# Nanobody design against a Bacillota response regulator receiver protein

Target sequence: MTKNIALCGIEEELVSTLEHCGEFRLLRFGDEPERRGDVKLAYFLRDGPPVAFAIVGYPGAKGLTACDYLRTQNRALPILWLCSRREFEPEAKRIGVTFYGTGPPNTEQTIQGILKTIHTRVSEGGTT

Starting nanobody, numbered sequentially along the chain: QVQLQESGGGLVQAGGSLRLSCAASGSIFSIYDMDWDRQAPGKQRELVATISSDGSTIYADSVKGRFTISRDNAKNTVYLQMNSLKPEDTAVYYCNAEAYVGRRWSDDYWGQGTQVTVSS

Computed backbone of the complex, before any changes:
């Protein structure tokens, strides 16, 4: 069965690249500038189909607050946070979020790192 | 574009208080998420506190209960109230701004830093 991966604040170009990798169903949150993707995802987690893994693409302070909010709403959800600022890595660890220090979002290295992380977390845990 | 200027640093005895200010120039300050970072000699820069454009805040564990971040969008200013200061709070404090606009994040904007020294 194809597992659902939530994308929160992920750029269209990166979404398109991930879709072409073809192993999972991508669910997008944060498409609307006036709405918080993390809030929409949190509501979806309550009422929607199971989500195996979430990727947060908001940088810096916005990314940390989104990840923290999602963690307070769902303690078990595996979350990967794409953030270019390593100053945030200790806080990501504290809230139980996998930190990935990015270069540009669509580099092959970044994409392979994302895919490896998804495969590891989806293969080992699934939903809790 | 945003330009940031920190102020309010100085020398204070342990147990004392300081208030840091970060004045921003720019027409759209209210959309920016703001944080304070610090860097002590010989250490990597670390996050101190964040305040999102919607007013949500997060604090590093080492400063929770002692520091308060706030913003005044009418004055284009973010503040860091630092109470019960300890010698380990000694560092250069930096203000940072960023935004997520049009599904893309802005460049990070940084101030030049303000020195805080806490004597025992």

All structures and binding effects here are computed predictions, not experimental measurements.

## CDR2 and its neighbours

The first candidate changes the binder's serine 52 to threonine, and predicted binding suffers greatly. Ser52 in CDR2 hydrogen bonds to the target's helical Thr65, whereas the variant has no reliable placement. Threonine keeps the hydroxyl and adds only a methyl, so the contacts do not explain so large a loss.

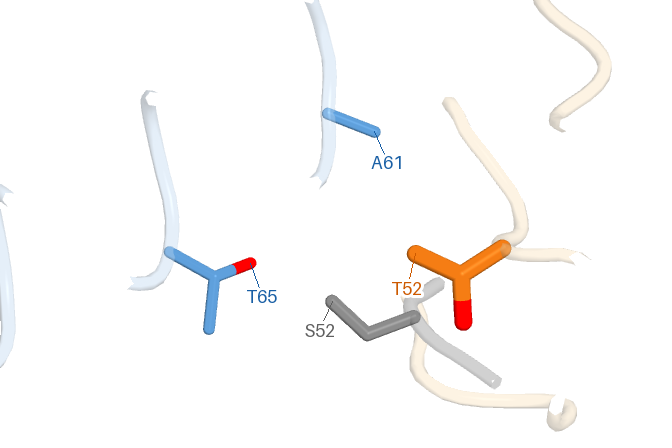
Serine 52 to threonine beside target Ala61 and Thr65, with the old side chain gray, the new one orange and target residues blue. Throughout, dashed lines are the polar contacts of just the one model drawn; the description keeps to bonds found in a majority of the models.

With serine 52 to asparagine, tyrosine 100 to histidine and arginine 104 to lysine in place, modelled binding is much weaker than for the starting design. In CDR3, Tyr100 hydrogen bonds to the backbone of target Gly9 and lies against Gly9, Tyr58 and Lys62, while Arg104 only grazes Glu11 and Glu13. Histidine may be too short to do the tyrosine's job, but the variant's pose is uncertain and any of the three could be responsible.

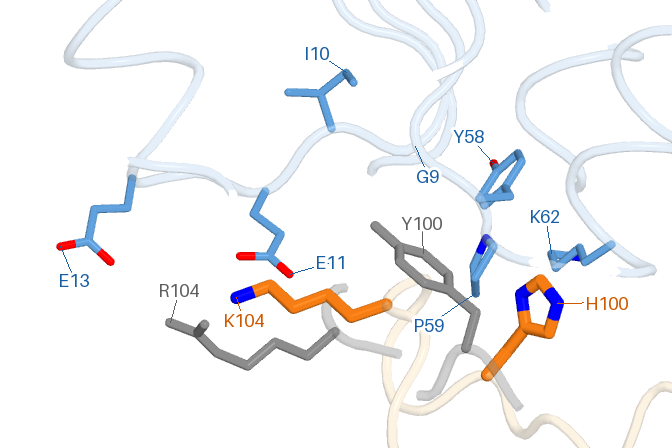
Tyrosine 100 to histidine and arginine 104 to lysine, overlaid on the earlier pose near target Gly9, Glu11, Tyr58 and Lys62.

With aspartate 35 to glutamate and threonine 50 to arginine, the predicted association seems to deteriorate sharply. Asp35 in CDR1 forms a salt bridge with target Arg85, and Thr50 rests on target Ala61. Both replacements are longer, and crowding could be why no convincing complex emerges.

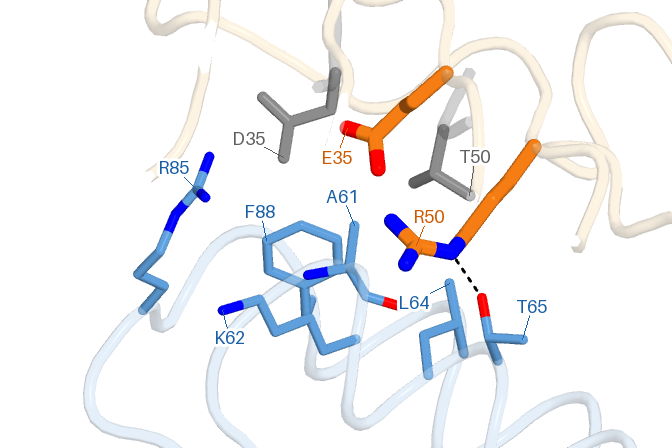
Aspartate 35 to glutamate and threonine 50 to arginine near target Ala61, Arg85 and Phe88.

## CDR3 and the charged contacts

Consider aspartate 33 to arginine, aspartate 54 to serine and glutamate 98 to aspartate, which together worsen predicted binding severely. Asp33 touches target Lys62, Asp54 pairs with Arg36, and Glu98 reaches Pro59, the Gly60 backbone and Arg85. The mutations put a positive charge by a lysine, remove one acid and shorten another, any of which might account for the unsettled pose.

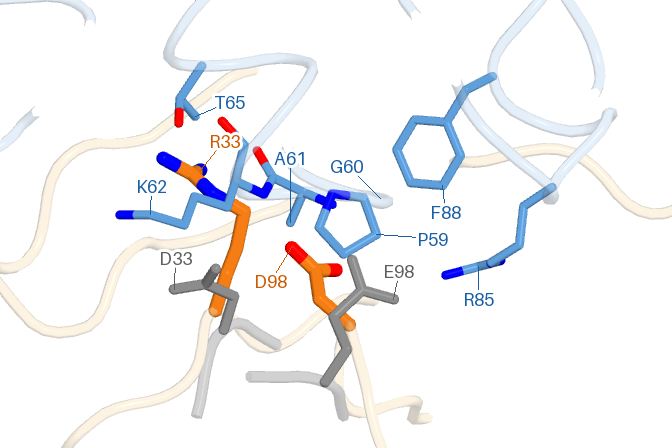
Aspartate 33 to arginine and glutamate 98 to aspartate, overlaid on the earlier pose near target Pro59, Lys62 and Arg85.

The candidate with tyrosine 100 to leucine and arginine 103 to glycine is predicted to be a far worse binder than the starting design. Leucine lacks the ring and hydroxyl that Tyr100 presents to the target's Gly9 region, and glycine cannot reproduce Arg103's salt bridge and hydrogen bond with target Asp31. No trustworthy pose remains to show which loss matters more.

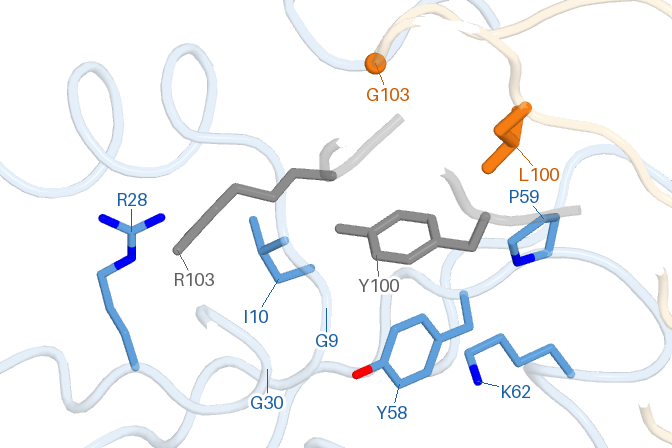
Tyrosine 100 to leucine and arginine 103 to glycine, overlaid on the earlier pose near target Gly9, Arg28 and Tyr58.

In the aspartate 108 to glutamine variant, computed recognition of the target is much poorer. Asp108 in CDR3 merely brushes target Arg85, yet the variant cannot be placed with confidence. That faint contact does not explain the result.

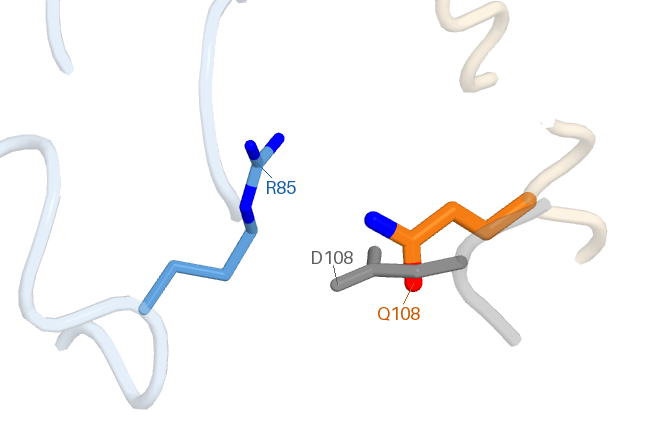
Aspartate 108 to glutamine beside target Arg85.

For aspartate 35 to arginine, glutamate 98 to phenylalanine and aspartate 108 to tryptophan, predicted binding suffers heavily. All three acids lie near target Arg85, and the first two form salt bridges with it. Two bulky rings and a like charge plausibly suit this spot badly, though the model offers no dependable pose to confirm it.

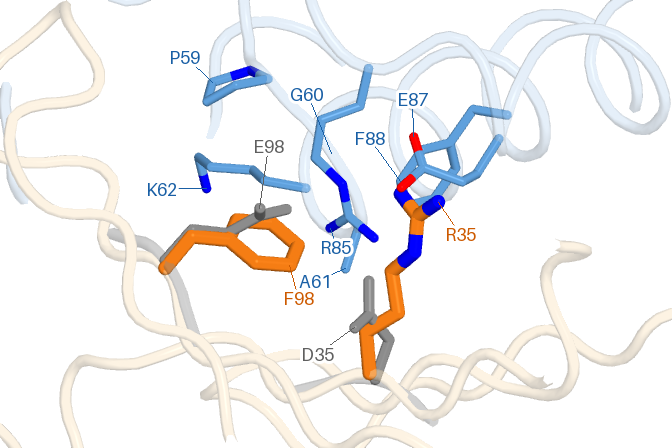
Aspartate 35 to arginine and glutamate 98 to phenylalanine, overlaid on the earlier pose near target Pro59, Arg85 and Phe88.

With glycine 102 to arginine in place, modelled binding is far weaker than for the starting design, still the best so far. Gly102 in CDR3 has no lasting contact with the target, so the contacts cannot say why the variant's position becomes uncertain.

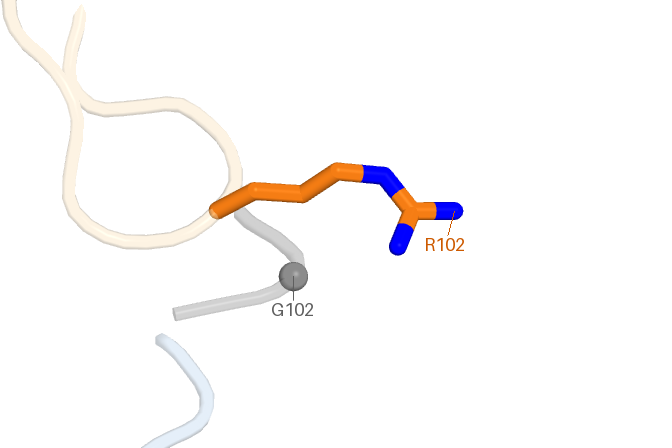
Glycine 102 to arginine, with no target residue near enough to be drawn.

## CDR1 and CDR2 along the target helices

With aspartate 33 to leucine, aspartate 35 to tyrosine and serine 52 to leucine, the predicted association seems to deteriorate. The original residues meet target Lys62, Arg85 and Thr65, respectively. Their larger, more hydrophobic replacements may fit poorly, and the variant finds no clear binding position.

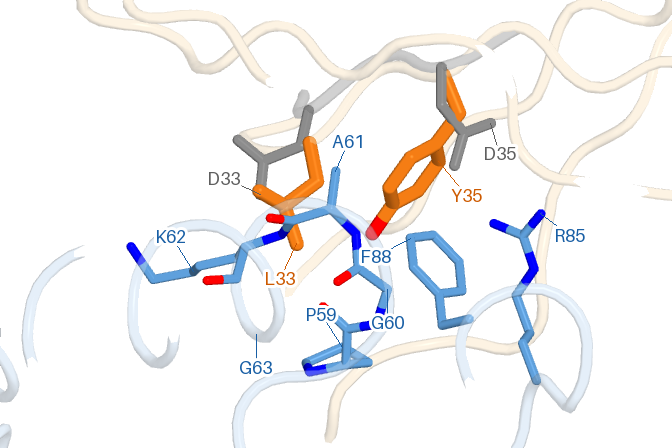
Aspartate 33 to leucine and aspartate 35 to tyrosine, overlaid on the earlier pose near target Lys62, Arg85 and Phe88.

Consider aspartate 35 to valine, tyrosine 59 to asparagine and aspartate 108 to glutamine, which together improve predicted binding. Val35 gives up the salt bridge and sits lightly against target Ala61, Arg85 and Phe88. Asn59 in CDR2 grazes Glu91, where tyrosine also reached Arg94, and Gln108 still skims Arg85.

Elsewhere, the binder's Asp61 gains a backbone hydrogen bond to Glu91 but loses its salt bridge to Arg94. Asp33 stops resting on Lys62, and Tyr100 on Gly9. No single mutation can take the credit, but the charge at position 35 is evidently dispensable here, and Gln108 is tolerated despite its poor showing alone. All three are carried forward.

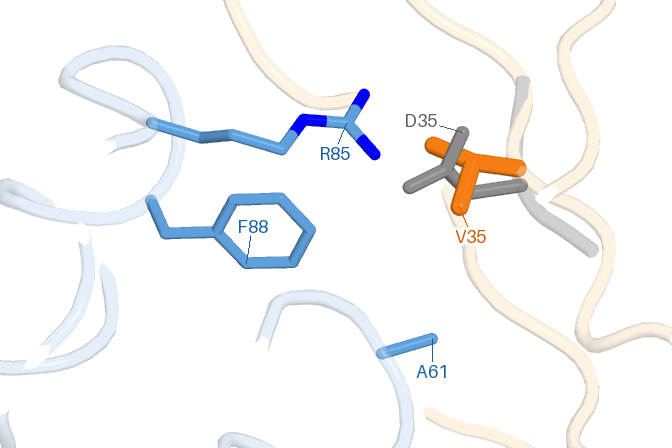
Aspartate 35 to valine near target Ala61, Arg85 and Phe88.

Made on this new background, the serine 52 to threonine variant is predicted to be a better binder than the best design so far. Ser52 now only grazes target Thr65, whereas threonine settles against it, and the binder's Asp33 regains contact with Lys62. The methyl may fill a gap that the earlier pose lacked, which would explain the opposite result in the first candidate. Thr52 is kept.

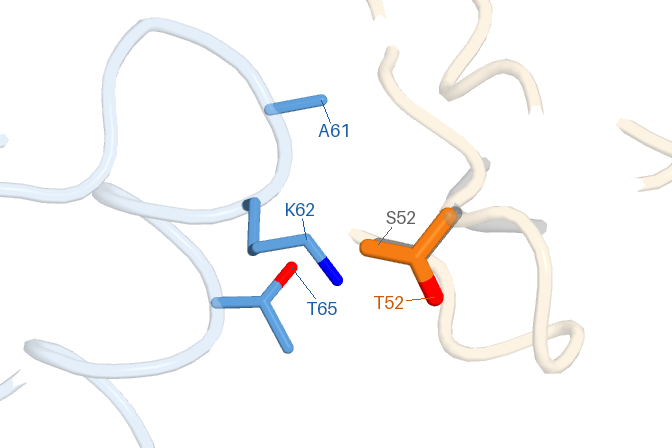
Serine 52 to threonine near target Ala61, Lys62 and Thr65.

In the variant with threonine 50 to serine and glycine 102 to arginine, computed recognition improves on the best design so far. Ser50 keeps threonine's contact with target Ala61 but not with Phe88. Gly102 had brushed target Pro33, while Arg102 makes no steady contact. The binder's Glu98 trades its Arg85 salt bridge for a hydrogen bond to Ser84, and framework Arg45 comes against Glu87, close to the like-charged Arg85. These shifts suggest a small resettling of the interface, without singling out either mutation. Both are kept, although Arg102 fared badly on the starting design.

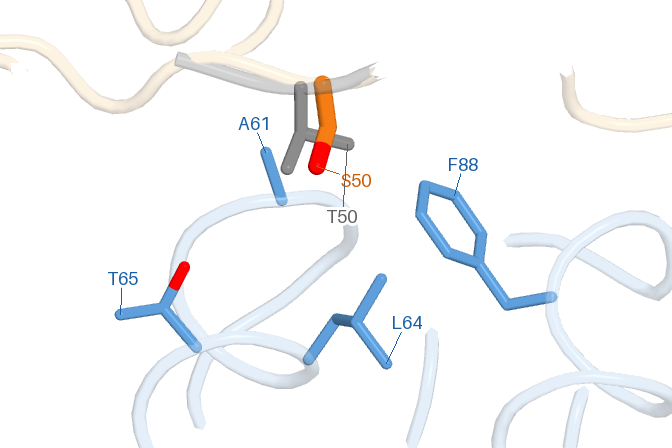
Threonine 50 to serine near target Ala61, Leu64, Thr65 and Phe88.

## Around the target's Pro59 and Lys62

For aspartate 33 to phenylalanine, isoleucine 58 to threonine and tyrosine 100 to tryptophan, predicted binding suffers badly. Asp33 now forms a salt bridge with target Lys62, Ile58 leans on Leu64 and Asp68, and Tyr100 nestles among Gly9, Tyr58, Pro59 and Lys62. Losing a charge, some hydrophobic surface and a hydroxyl could each contribute to the unreliable pose.

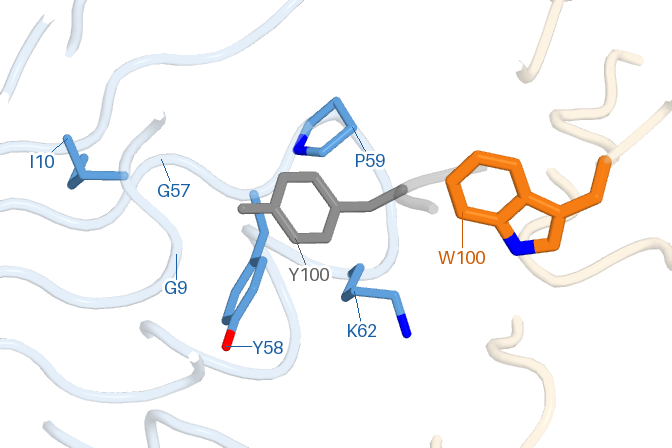
Tyrosine 100 to tryptophan, overlaid on the earlier pose near target Gly9, Tyr58, Pro59 and Lys62.

With aspartate 33 to tryptophan alone, modelled binding is much weaker than for the best design so far. A large neutral ring replaces the acid paired with target Lys62, and no credible pose results. This isolates position 33 as sensitive, probably to size, charge or both.

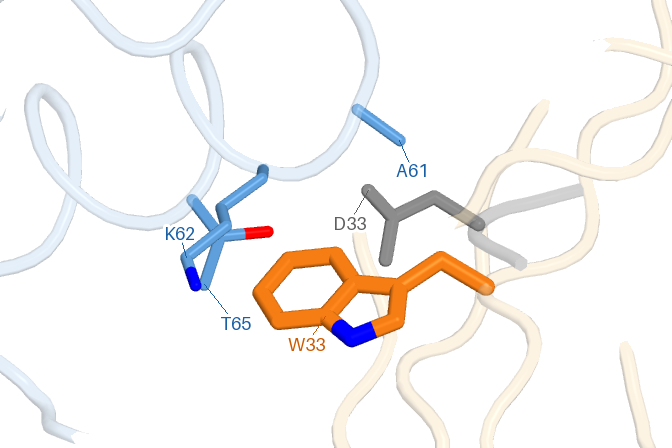
Aspartate 33 to tryptophan near target Ala61, Lys62 and Thr65.

With aspartate 33 to glutamate, threonine 52 to serine and tryptophan 105 to leucine, the predicted association seems to deteriorate steeply. Trp105 in CDR3 hydrogen bonds to the target's Gly57 backbone and spans Pro59, Leu82 through Ser84, and Gly103 through Pro105. Leucine can neither donate that bond nor cover as much surface. However, glutamate also lengthens the partner of Lys62, and serine removes a helpful methyl near Ala61 and Thr65, so blame for the ill-defined pose cannot be assigned.

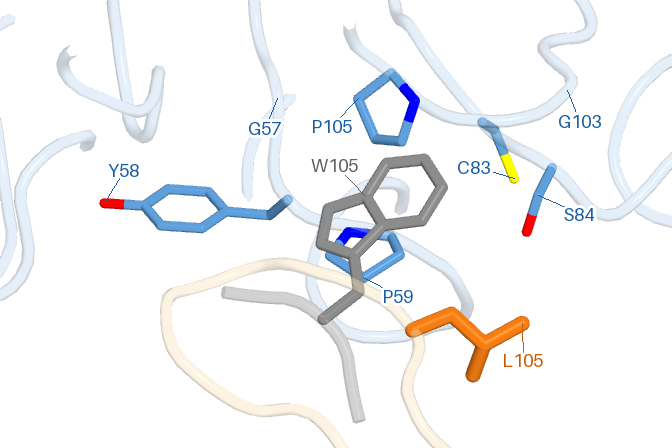
Tryptophan 105 to leucine near target Gly57, Pro59, Cys83 and Pro105.

## What the target wants from a binder

The best design overall carries Val35, Ser50, Thr52, Asn59, Arg102 and Gln108. It has a confidently modelled interface and is predicted to bind far better than the start.

Final sequence: QVQLQESGGGLVQAGGSLRLSCAASGSIFSIYDMVWDRQAPGKQRELVASITSDGSTINADSVKGRFTISRDNAKNTVYLQMNSLKPEDTAVYYCNAEAYVRRRWSDQYWGQGTQVTVSS

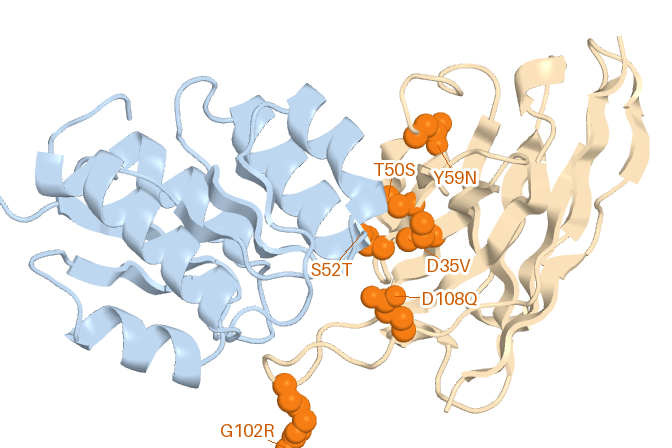
The whole final complex, with the target pale blue, the binder pale orange and side chains that differ from the start as orange spheres.

The predictions favor keeping the CDR3 aromatics Tyr100 and Trp105, which combine broad contact around target Pro59 with hydrogen bonds to the target backbone, though neither was mutated alone. Against the target helices they favor compact side chains: Val35 by Phe88, Ser50 by Ala61 and Thr52 by Thr65, with hydrophobic Ile58 on Leu64 and Leu47 on Phe88.

Complementary charges complete the modelled interface. The binder's Asp33, Asp37, Asp54 and Asp61 pair with target Lys62, Arg85, Arg36 and Arg94, and its Arg45, Arg103 and Arg104 pair with Glu87, Asp31 and Glu11. Binder Glu98 hydrogen bonds to Ser84, while Gln108 and Trp110 lie against Arg85.

The predictions discourage replacing Asp33 or putting long side chains at positions 35 and 50, although much of that evidence comes from combined mutations. They also warn against judging a mutation on one background, since Thr52, Arg102 and Gln108 each do poorly in the starting design yet all belong to the best one.